# Mutating a nanobody against a DUF4154 domain-containing protein

A surface that mixes hydrophobic and polar groups requires a binder to cover the former without depriving the latter of partners. This site on a DUF4154 domain-containing protein from Burkholderiaceae posed that problem, with aliphatic and aromatic helical residues lying among charged ones. All structures and binding outcomes described here were computed, and no binder was made or tested.

Target sequence: MMWMRRCIALSLCTAGSVAAWHAHAQTDLRKLESAYIFNFTQFTQWPADRMRNGELRVCASAHSSLRDALAALDGRAVGARVWRFTSLAEKRFADCDVLALDDGDNTNAEVRDALASDDALLVIAGVGASAPGEPVVLLIAQDDHLRFDINNTEALRRKLVLSSKLLRLARRLK

Starting nanobody sequence: DVQLVESGGGLVQPGGSLRLSCAASESLSSIDLMAWYRQGPGEQRELVAVILDPDIIVYADSVKGRFTISRDNAKNMVYLLMSNLRPEDTAVYYCNRQMSGPWGQGTQVTVSS

Modelled complex:
């Protein structure tokens, strides 16, 4: 009884500290992922008929852990277009140029449909994401580095052309 | 590939300032994601700051408001301006490109009275 009460109190204090520390570290990781995603869009070429109102539409699910970090880039220039974040709850994936996935998206039917489509959609799986299909880019936390894999076969299937400079930096390329 | 040489470390009192420099052997471009890391005694190497271009900057929370990362692509330089230094900032500081490749020798920063 006394041991369990002490353990519960210590666990609650430790859990509070761990939860705050974990949320803090996750926020920094999400900012870093958003910087990588921004970089990928600078080196990706979409088909000409995807130029809509001069916007690059960047989408994530309504509950994505990447939401705040992606939205913080709103208004930045990406070539001739302007970065515009929106939620999938507000728009369907057919209206997106970029779809960023997190670990909550593996059971999302709209995400499954997006992965099955051949739309010119740059699908990027964030760190820890599990997708019901093949993304174009997979972000990986490895030791003290952030790396990425590229499925260039999938990019070409979607009519996306990734710069050779970007392809050379991939950990794995297929 | 690109060689990076860190400099500007030294011994400084708490509350002091230092400016670290990172010289790149080749031209830096907007695609080059540049970062500073540090490794304290007996610690794992940790990310301090990232800069992708002048407008995309990420800091570790432990240094936010005290450290400033910047770059000068014309000079092939990346900088870390450290202010209000604390004993826990004592570490070897490393510059890195694309968060990959081999680590350089780094530059030692020691904050001690």
């Amino acid at each position: 009884m006394m041991w369990m009460r002490r353990c519960i109190a210590l666990s609650l204090c430790t859990a509070g500290s761990v939860a705050a520390w974990h949320a803090h570290a996750q926020t920094d990781l999400r900012k870093l992922e958003s910087a990588y995603i921004f970089n990928f869009t600078q080196f990706t070429q979409w088909p000409a008929d995807r130029m809509r109102n001069g916007e690059l539409r960047v989408c994530a699910s309504a509950h994505s852990s990447l939401r705040d970090a992606l939205a913080a880039l709103d208004g930045r220039a990406v070539g001739a277009r302007v970065w515009r974040f929106t939620s999938l709850a507000e728009k369907r994936f057919a209206d997106c140029d970029v779809l960023a996935l997190d670990d909550g998206d593996n059971t999302n039917a709209e995400v499954r449909d997006a992965l099955a489509s051949d739309d010119a959609l740059l699908v990027i799986a964030g760190v820890g994401a599990s997708a019901p299909g093949e993304p174009v880019v997979l972000l990986i936390a490895q030791d003290d580095h952030l790396r990425f894999d590229i499925n260039n076969t999938e990019a070409l299937r979607r009519k996306l052309v990734l710069s050779s400079k970007l392809l050379r930096l991939a950990r794995r390329l297929k | 590939d690109v060689q990076l040489v860190e400099s500007g470390g030294g011994l400084v009192q708490p509350g002091g300032s230092l400016r670290l420099s990172c010289a790149a052997s080749e031209s830096l471009s907007s695609i080059d994601l540049m970062a500073w890391y540090r490794q304290g005694p007996g610690e794992q190497r940790e990310l301090v700051a990232v800069i992708l271009d002048p407008d995309i900057i990420v800091y570790a929370d432990s240094v936010k408001g005290r450290f400033t990362i910047s770059r000068d692509n014309a000079k092939n330089m990346v900088y870390l301006l450290m202010s209000n230094l604390r004993p826990e900032d004592t570490a070897v500081y490393y510059c890195n490109r694309q968060m990959s490749g081999p680590w350089g020798q780094g530059t030692q920063v020691t904050v001690s009275s």

Numbering is sequential along each chain and follows no antibody scheme. Each trial mutated the running best, in most cases within its complementarity-determining regions (CDRs).

## L52F and V58T

With L52F and V58T in CDR2, binding was expected to decrease relative to the starting design. Binder Leu52 had rested against target Ala35 and Asn39, and binder Val58 against target Lys31, but the variant could not be placed reliably. The larger ring may have crowded the helix, or threonine may have spoiled a nonpolar contact. Both mutations were discarded.

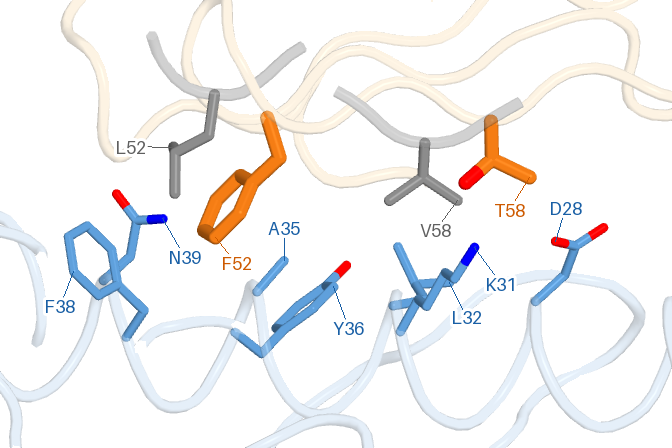
L52F and V58T are shown with old side chains in gray, new ones in orange and target residues, including Lys31, Ala35 and Asn39, in blue. Throughout, dashed lines are the polar contacts of just the one model drawn; only those that persist from model to model count as bonds in the text.

## S29Y and I56G

Combining S29Y in CDR1 with I56G in CDR2 was a predicted setback. Binder Ser29 had only grazed target Lys165, whereas binder Ile56 had covered target Ala35 and Phe38. No dependable pose emerged. Removing that hydrophobic side chain was a plausible cause, although the tyrosine could not be excluded.

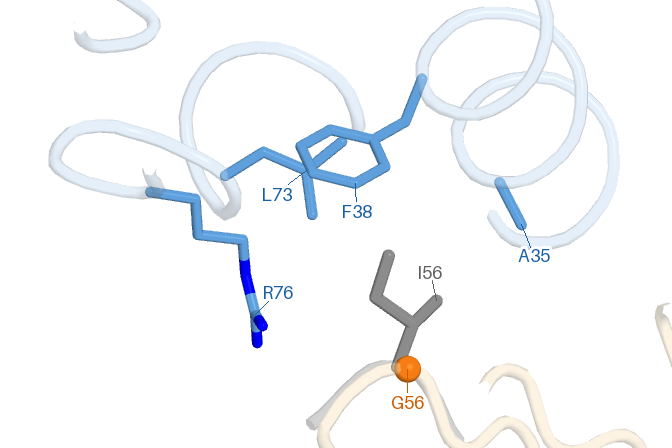
I56G is overlaid on the earlier design's pose beside target Ala35, Phe38, Leu73 and Arg76.

## V58F

The V58F variant brought neither gain nor loss in modelled binding and was not kept. The ring met target Leu32 where valine had met target Lys31. The binder shifted and lost hydrogen bonds to target His24 and His145, which may have offset any benefit from the larger surface.

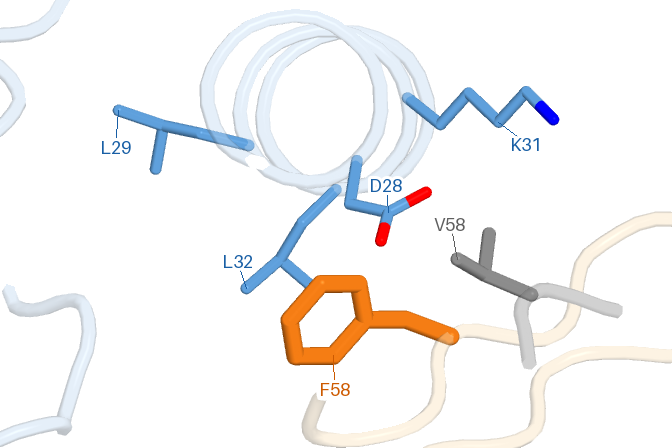
V58F is shown beside target Asp28, Leu29, Lys31 and Leu32.

## L33T

For the binder carrying L33T in CDR1, predicted association was disfavored relative to the running best. Leucine had lain against target Tyr36, and with threonine the binding geometry became uncertain. A shorter, more polar side chain probably covered the aromatic ring less well.

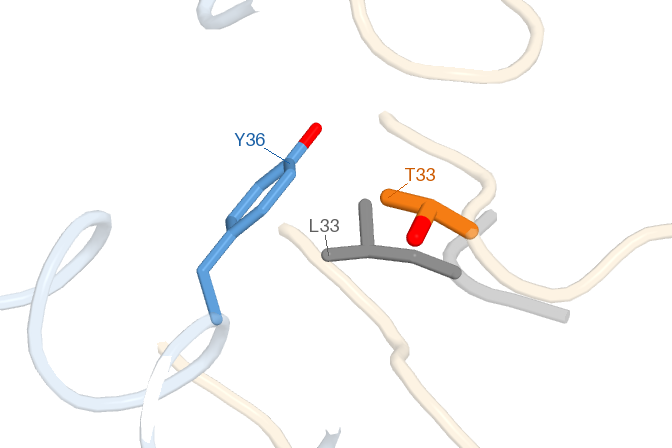
L33T is shown beside target Tyr36.

## L33I and D55T

Once L33I and D55T were introduced, binding was expected to increase, and this variant became the running best. Binder Ile33 kept the contact with target Tyr36 and also reached target Asn39. In CDR2, Thr55 preserved the backbone hydrogen bond to target Arg76. Elsewhere, binder Arg45 met target Asp144, while a contact with target Ala35 and a hydrogen bond to target His24 lapsed. Isoleucine's branching may have suited the helix, but neither mutation was tried alone.

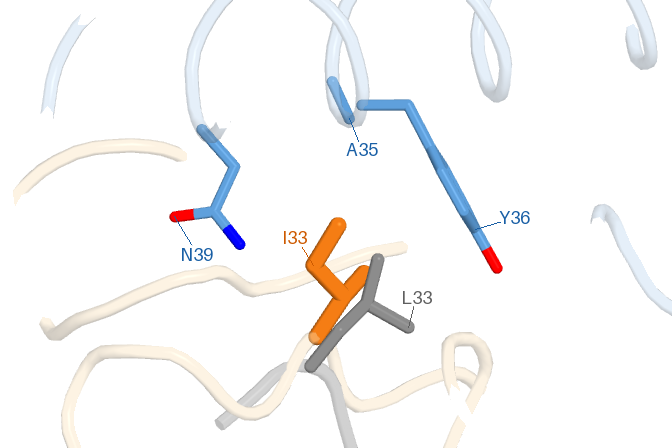
L33I is shown beside target Ala35, Tyr36 and Asn39.

## I57G

I57G amounted to a setback in computed binding. Neither residue at this CDR2 position touched the target consistently. Binder Gln98 gained contact with target Leu169, but binder Val50 and Ile56 parted from target Leu32 and Leu73, respectively. Glycine may have loosened the backbone supporting those hydrophobic residues.

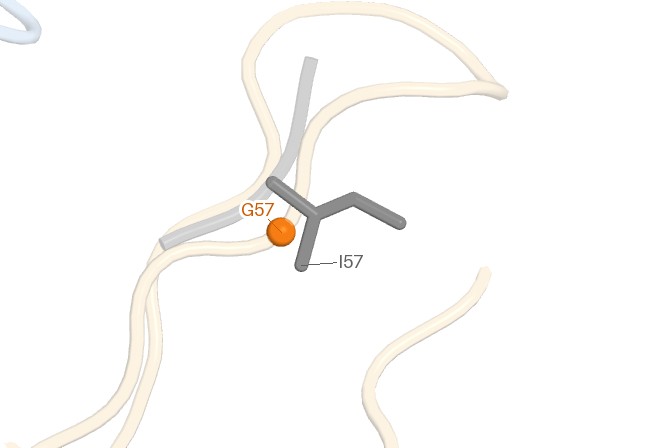
I57G is shown with no target residue near enough to draw.

## I56Y and V58F

The variant with I56Y and V58F was kept, as it was predicted to bind better. Binder Ile56 had contacted target Phe38 and Leu73. Tyrosine instead lay against target Ala35, Leu73 and Arg76, and hydrogen-bonded to target Ser34 and the Ala35 backbone. Binder Phe58 spanned target Lys31 and Leu32, where valine had reached only the lysine. Because V58F had been neutral earlier, the gain may have depended on the tyrosine or on the changed surroundings of the phenylalanine.

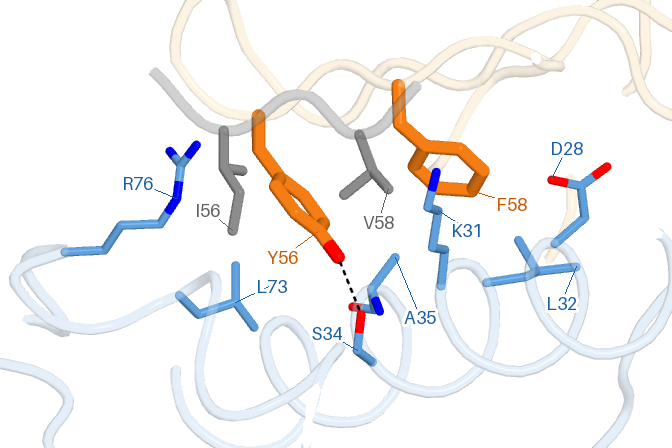
I56Y and V58F are shown with target Lys31, Leu32, Ser34, Ala35, Leu73 and Arg76.

## Y56K and Y59N

With Y56K and Y59N, modelled association was less favorable than for the running best. Binder Lys56 gave up the tyrosine's hydrogen bonds and packing and merely brushed target Arg76, whose like charge may have repelled it. Binder Asn59 formed a backbone hydrogen bond to target Lys31, which its predecessor had scarcely reached, but this apparently did not compensate.

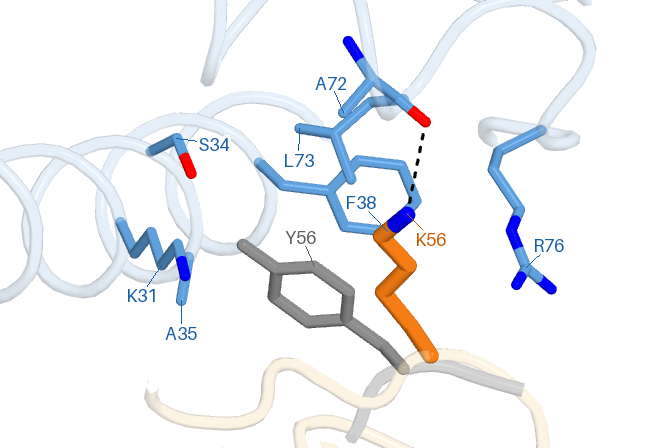
Y56K is shown with target Ser34, Ala35, Phe38, Leu73 and Arg76.

## Q98L

After Q98L in CDR3, binding was expected to fall below that of the running best. Like glutamine, leucine contacted target Leu32 and Tyr36 and made a backbone hydrogen bond to the latter, so local contacts did not explain the result. The cost may have arisen elsewhere, since binder Tyr56, Asp61 and Asn96 lost hydrogen bonds to target Ala35, His24 and His145, respectively.

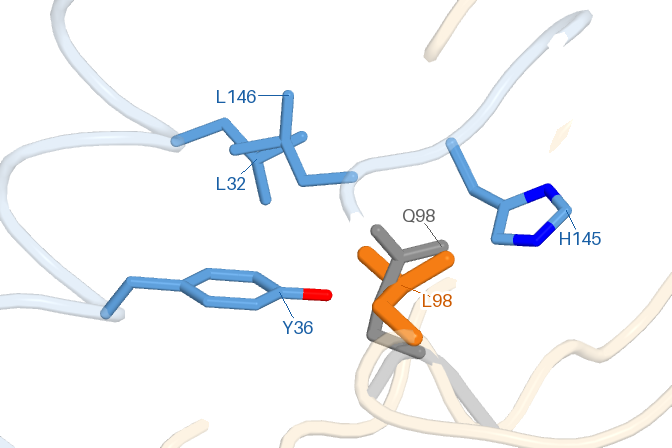
Q98L is shown beside target Leu32, Tyr36, His145 and Leu146.

## Y56D and F58N

Together, Y56D and F58N were a large predicted setback. The binder's rings had covered target Lys31, Leu32, Ala35, Leu73 and Arg76, and without them no convincing complex was found. Short polar side chains are costly to remove from water and probably suited this partly hydrophobic patch poorly, although their separate effects were unresolved.

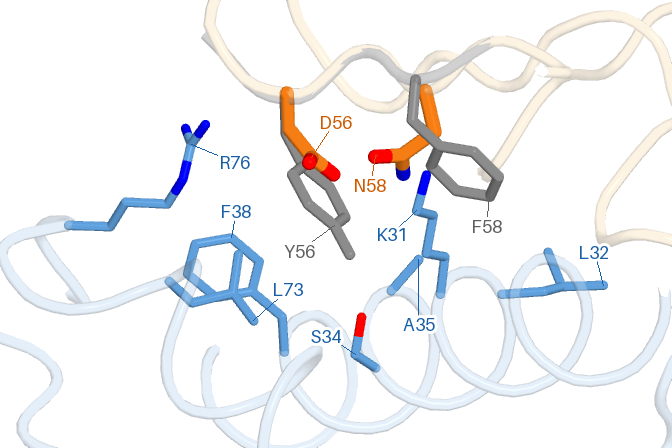
Y56D and F58N are overlaid on the earlier design's pose near target Lys31, Leu32, Ala35, Leu73 and Arg76.

## Q98H

The Q98H variant was dropped, with far weaker computed binding. Histidine retained the backbone hydrogen bond to target Tyr36 but exchanged packing against target Leu32 and Tyr36 for Leu169. The binder moved, losing hydrogen bonds to target Asp144 and His145. Since leucine had also fared worse, glutamine's combination of flexibility and polarity seemed to suit this position.

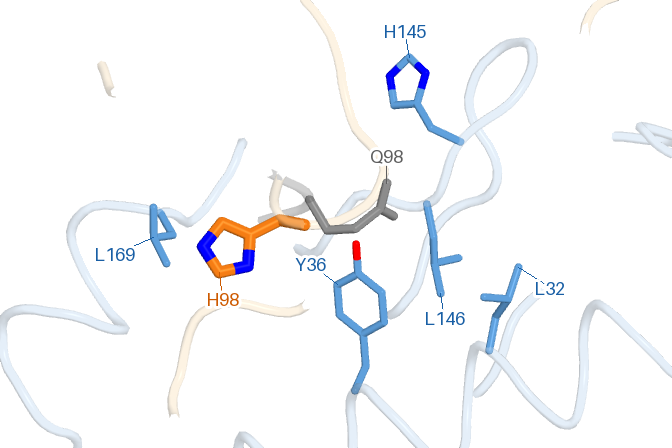
Q98H is shown beside target Leu32, Tyr36, His145 and Leu169.

## N96S

For the binder carrying N96S in CDR3, association was predicted to be strongly disfavored. Asparagine had hydrogen-bonded to target His145, whereas serine made no lasting contact. The pose changed, and binder Thr55 and Asp61 lost hydrogen bonds to target Arg76 and His24, respectively. Serine was probably too short to maintain a link that helped orient the binder.

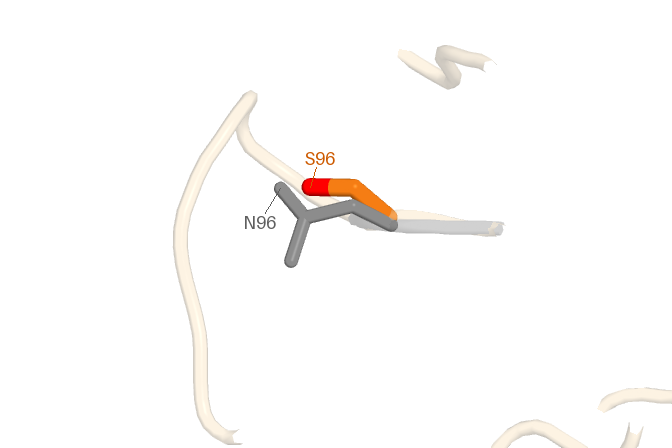
N96S is shown with the old binder overlaid on the new pose and no target residue close enough to draw.

## D53N

With D53N in CDR2, binding was expected to increase, and the mutation was carried forward. Neither side chain steadily engaged the target. Binder Met99 gained a backbone hydrogen bond to target Tyr36, while binder Asp61 lost its bond to target His24. Removing a negative charge may have helped indirectly, but the contacts offered no clear explanation.

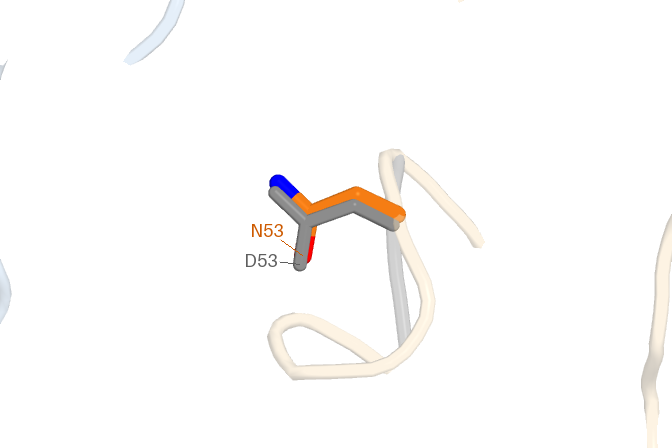
D53N is shown without target residues, none being near enough to draw.

## Y56V

Y56V was a predicted improvement and entered the running best. Valine surrendered the tyrosine's hydrogen bonds and its contacts with target Ala35 and Arg76, but stayed against target Phe38 and Leu73. Binder Phe58 left target Leu32 and gained Ala35 and Leu73, while binder Tyr59 formed a backbone hydrogen bond to target Lys31. The smaller residue may have let the neighboring ring settle against the helices.

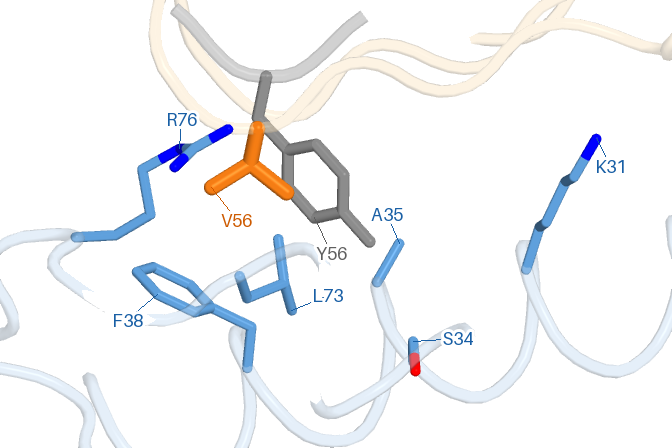
Y56V is shown with target Ser34, Ala35, Phe38, Leu73 and Arg76.

## I33S

The I33S variant was rejected, as it was modelled to bind far worse. Isoleucine had spanned target Ala35, Tyr36 and Asn39, whereas serine only skimmed Tyr36. The binder repositioned, losing the hydrogen bond from its Ile31 backbone to target Asn39 and the salt bridge from its Arg45 to target Asp144. As with threonine, insufficient hydrophobic bulk was the likely cause.

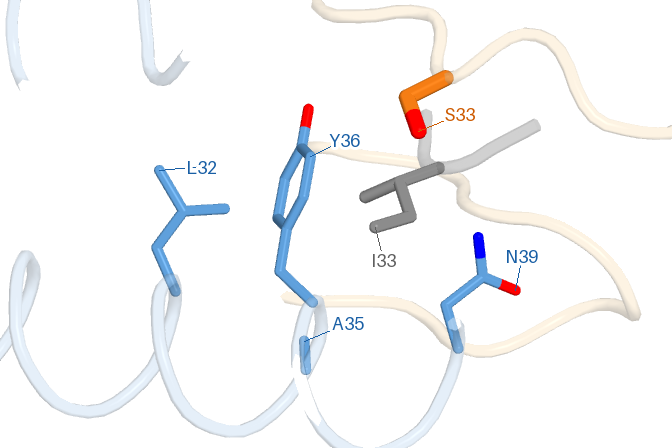
I33S is shown beside target Leu32, Ala35, Tyr36 and Asn39.

## L33I, D53N, D55T, I56V and V58F combined

The overall best design carried these mutations relative to the start and was predicted to bind far better, with a confidently modelled interface.

Final sequence: DVQLVESGGGLVQPGGSLRLSCAASESLSSIDIMAWYRQGPGEQRELVAVILNPTVIFYADSVKGRFTISRDNAKNMVYLLMSNLRPEDTAVYYCNRQMSGPWGQGTQVTVSS

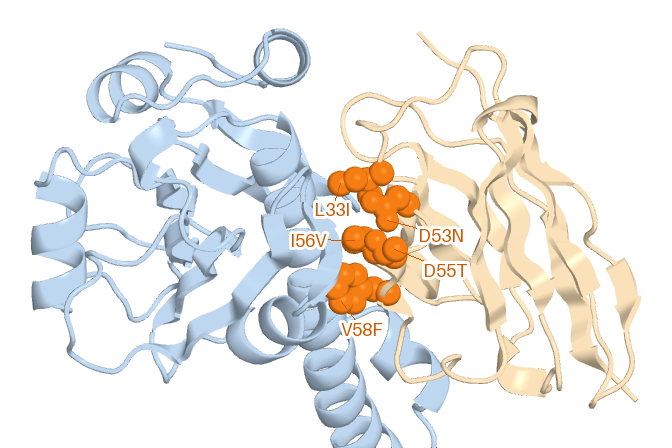
The final complex is shown with the target in pale blue, the binder in pale orange and side chains differing from the start as orange spheres.

The predictions favored a branched aliphatic residue at binder position 33 against target Tyr36, and a compact hydrophobic residue at 56 against target Phe38 and Leu73, accompanied by an aromatic ring at 58. Binder Ile31, Leu52 and Met99 completed much of the hydrophobic interface. Among polar residues, the predictions preferred binder Asn96 to serine, Gln98 to leucine or histidine, and Asn53 to aspartate, while position 55 held target Arg76 through its backbone. They disfavored small polar residues at 33, glycine at 57, and the paired mutations that put glycine or a charge at 56 or a polar residue at 58.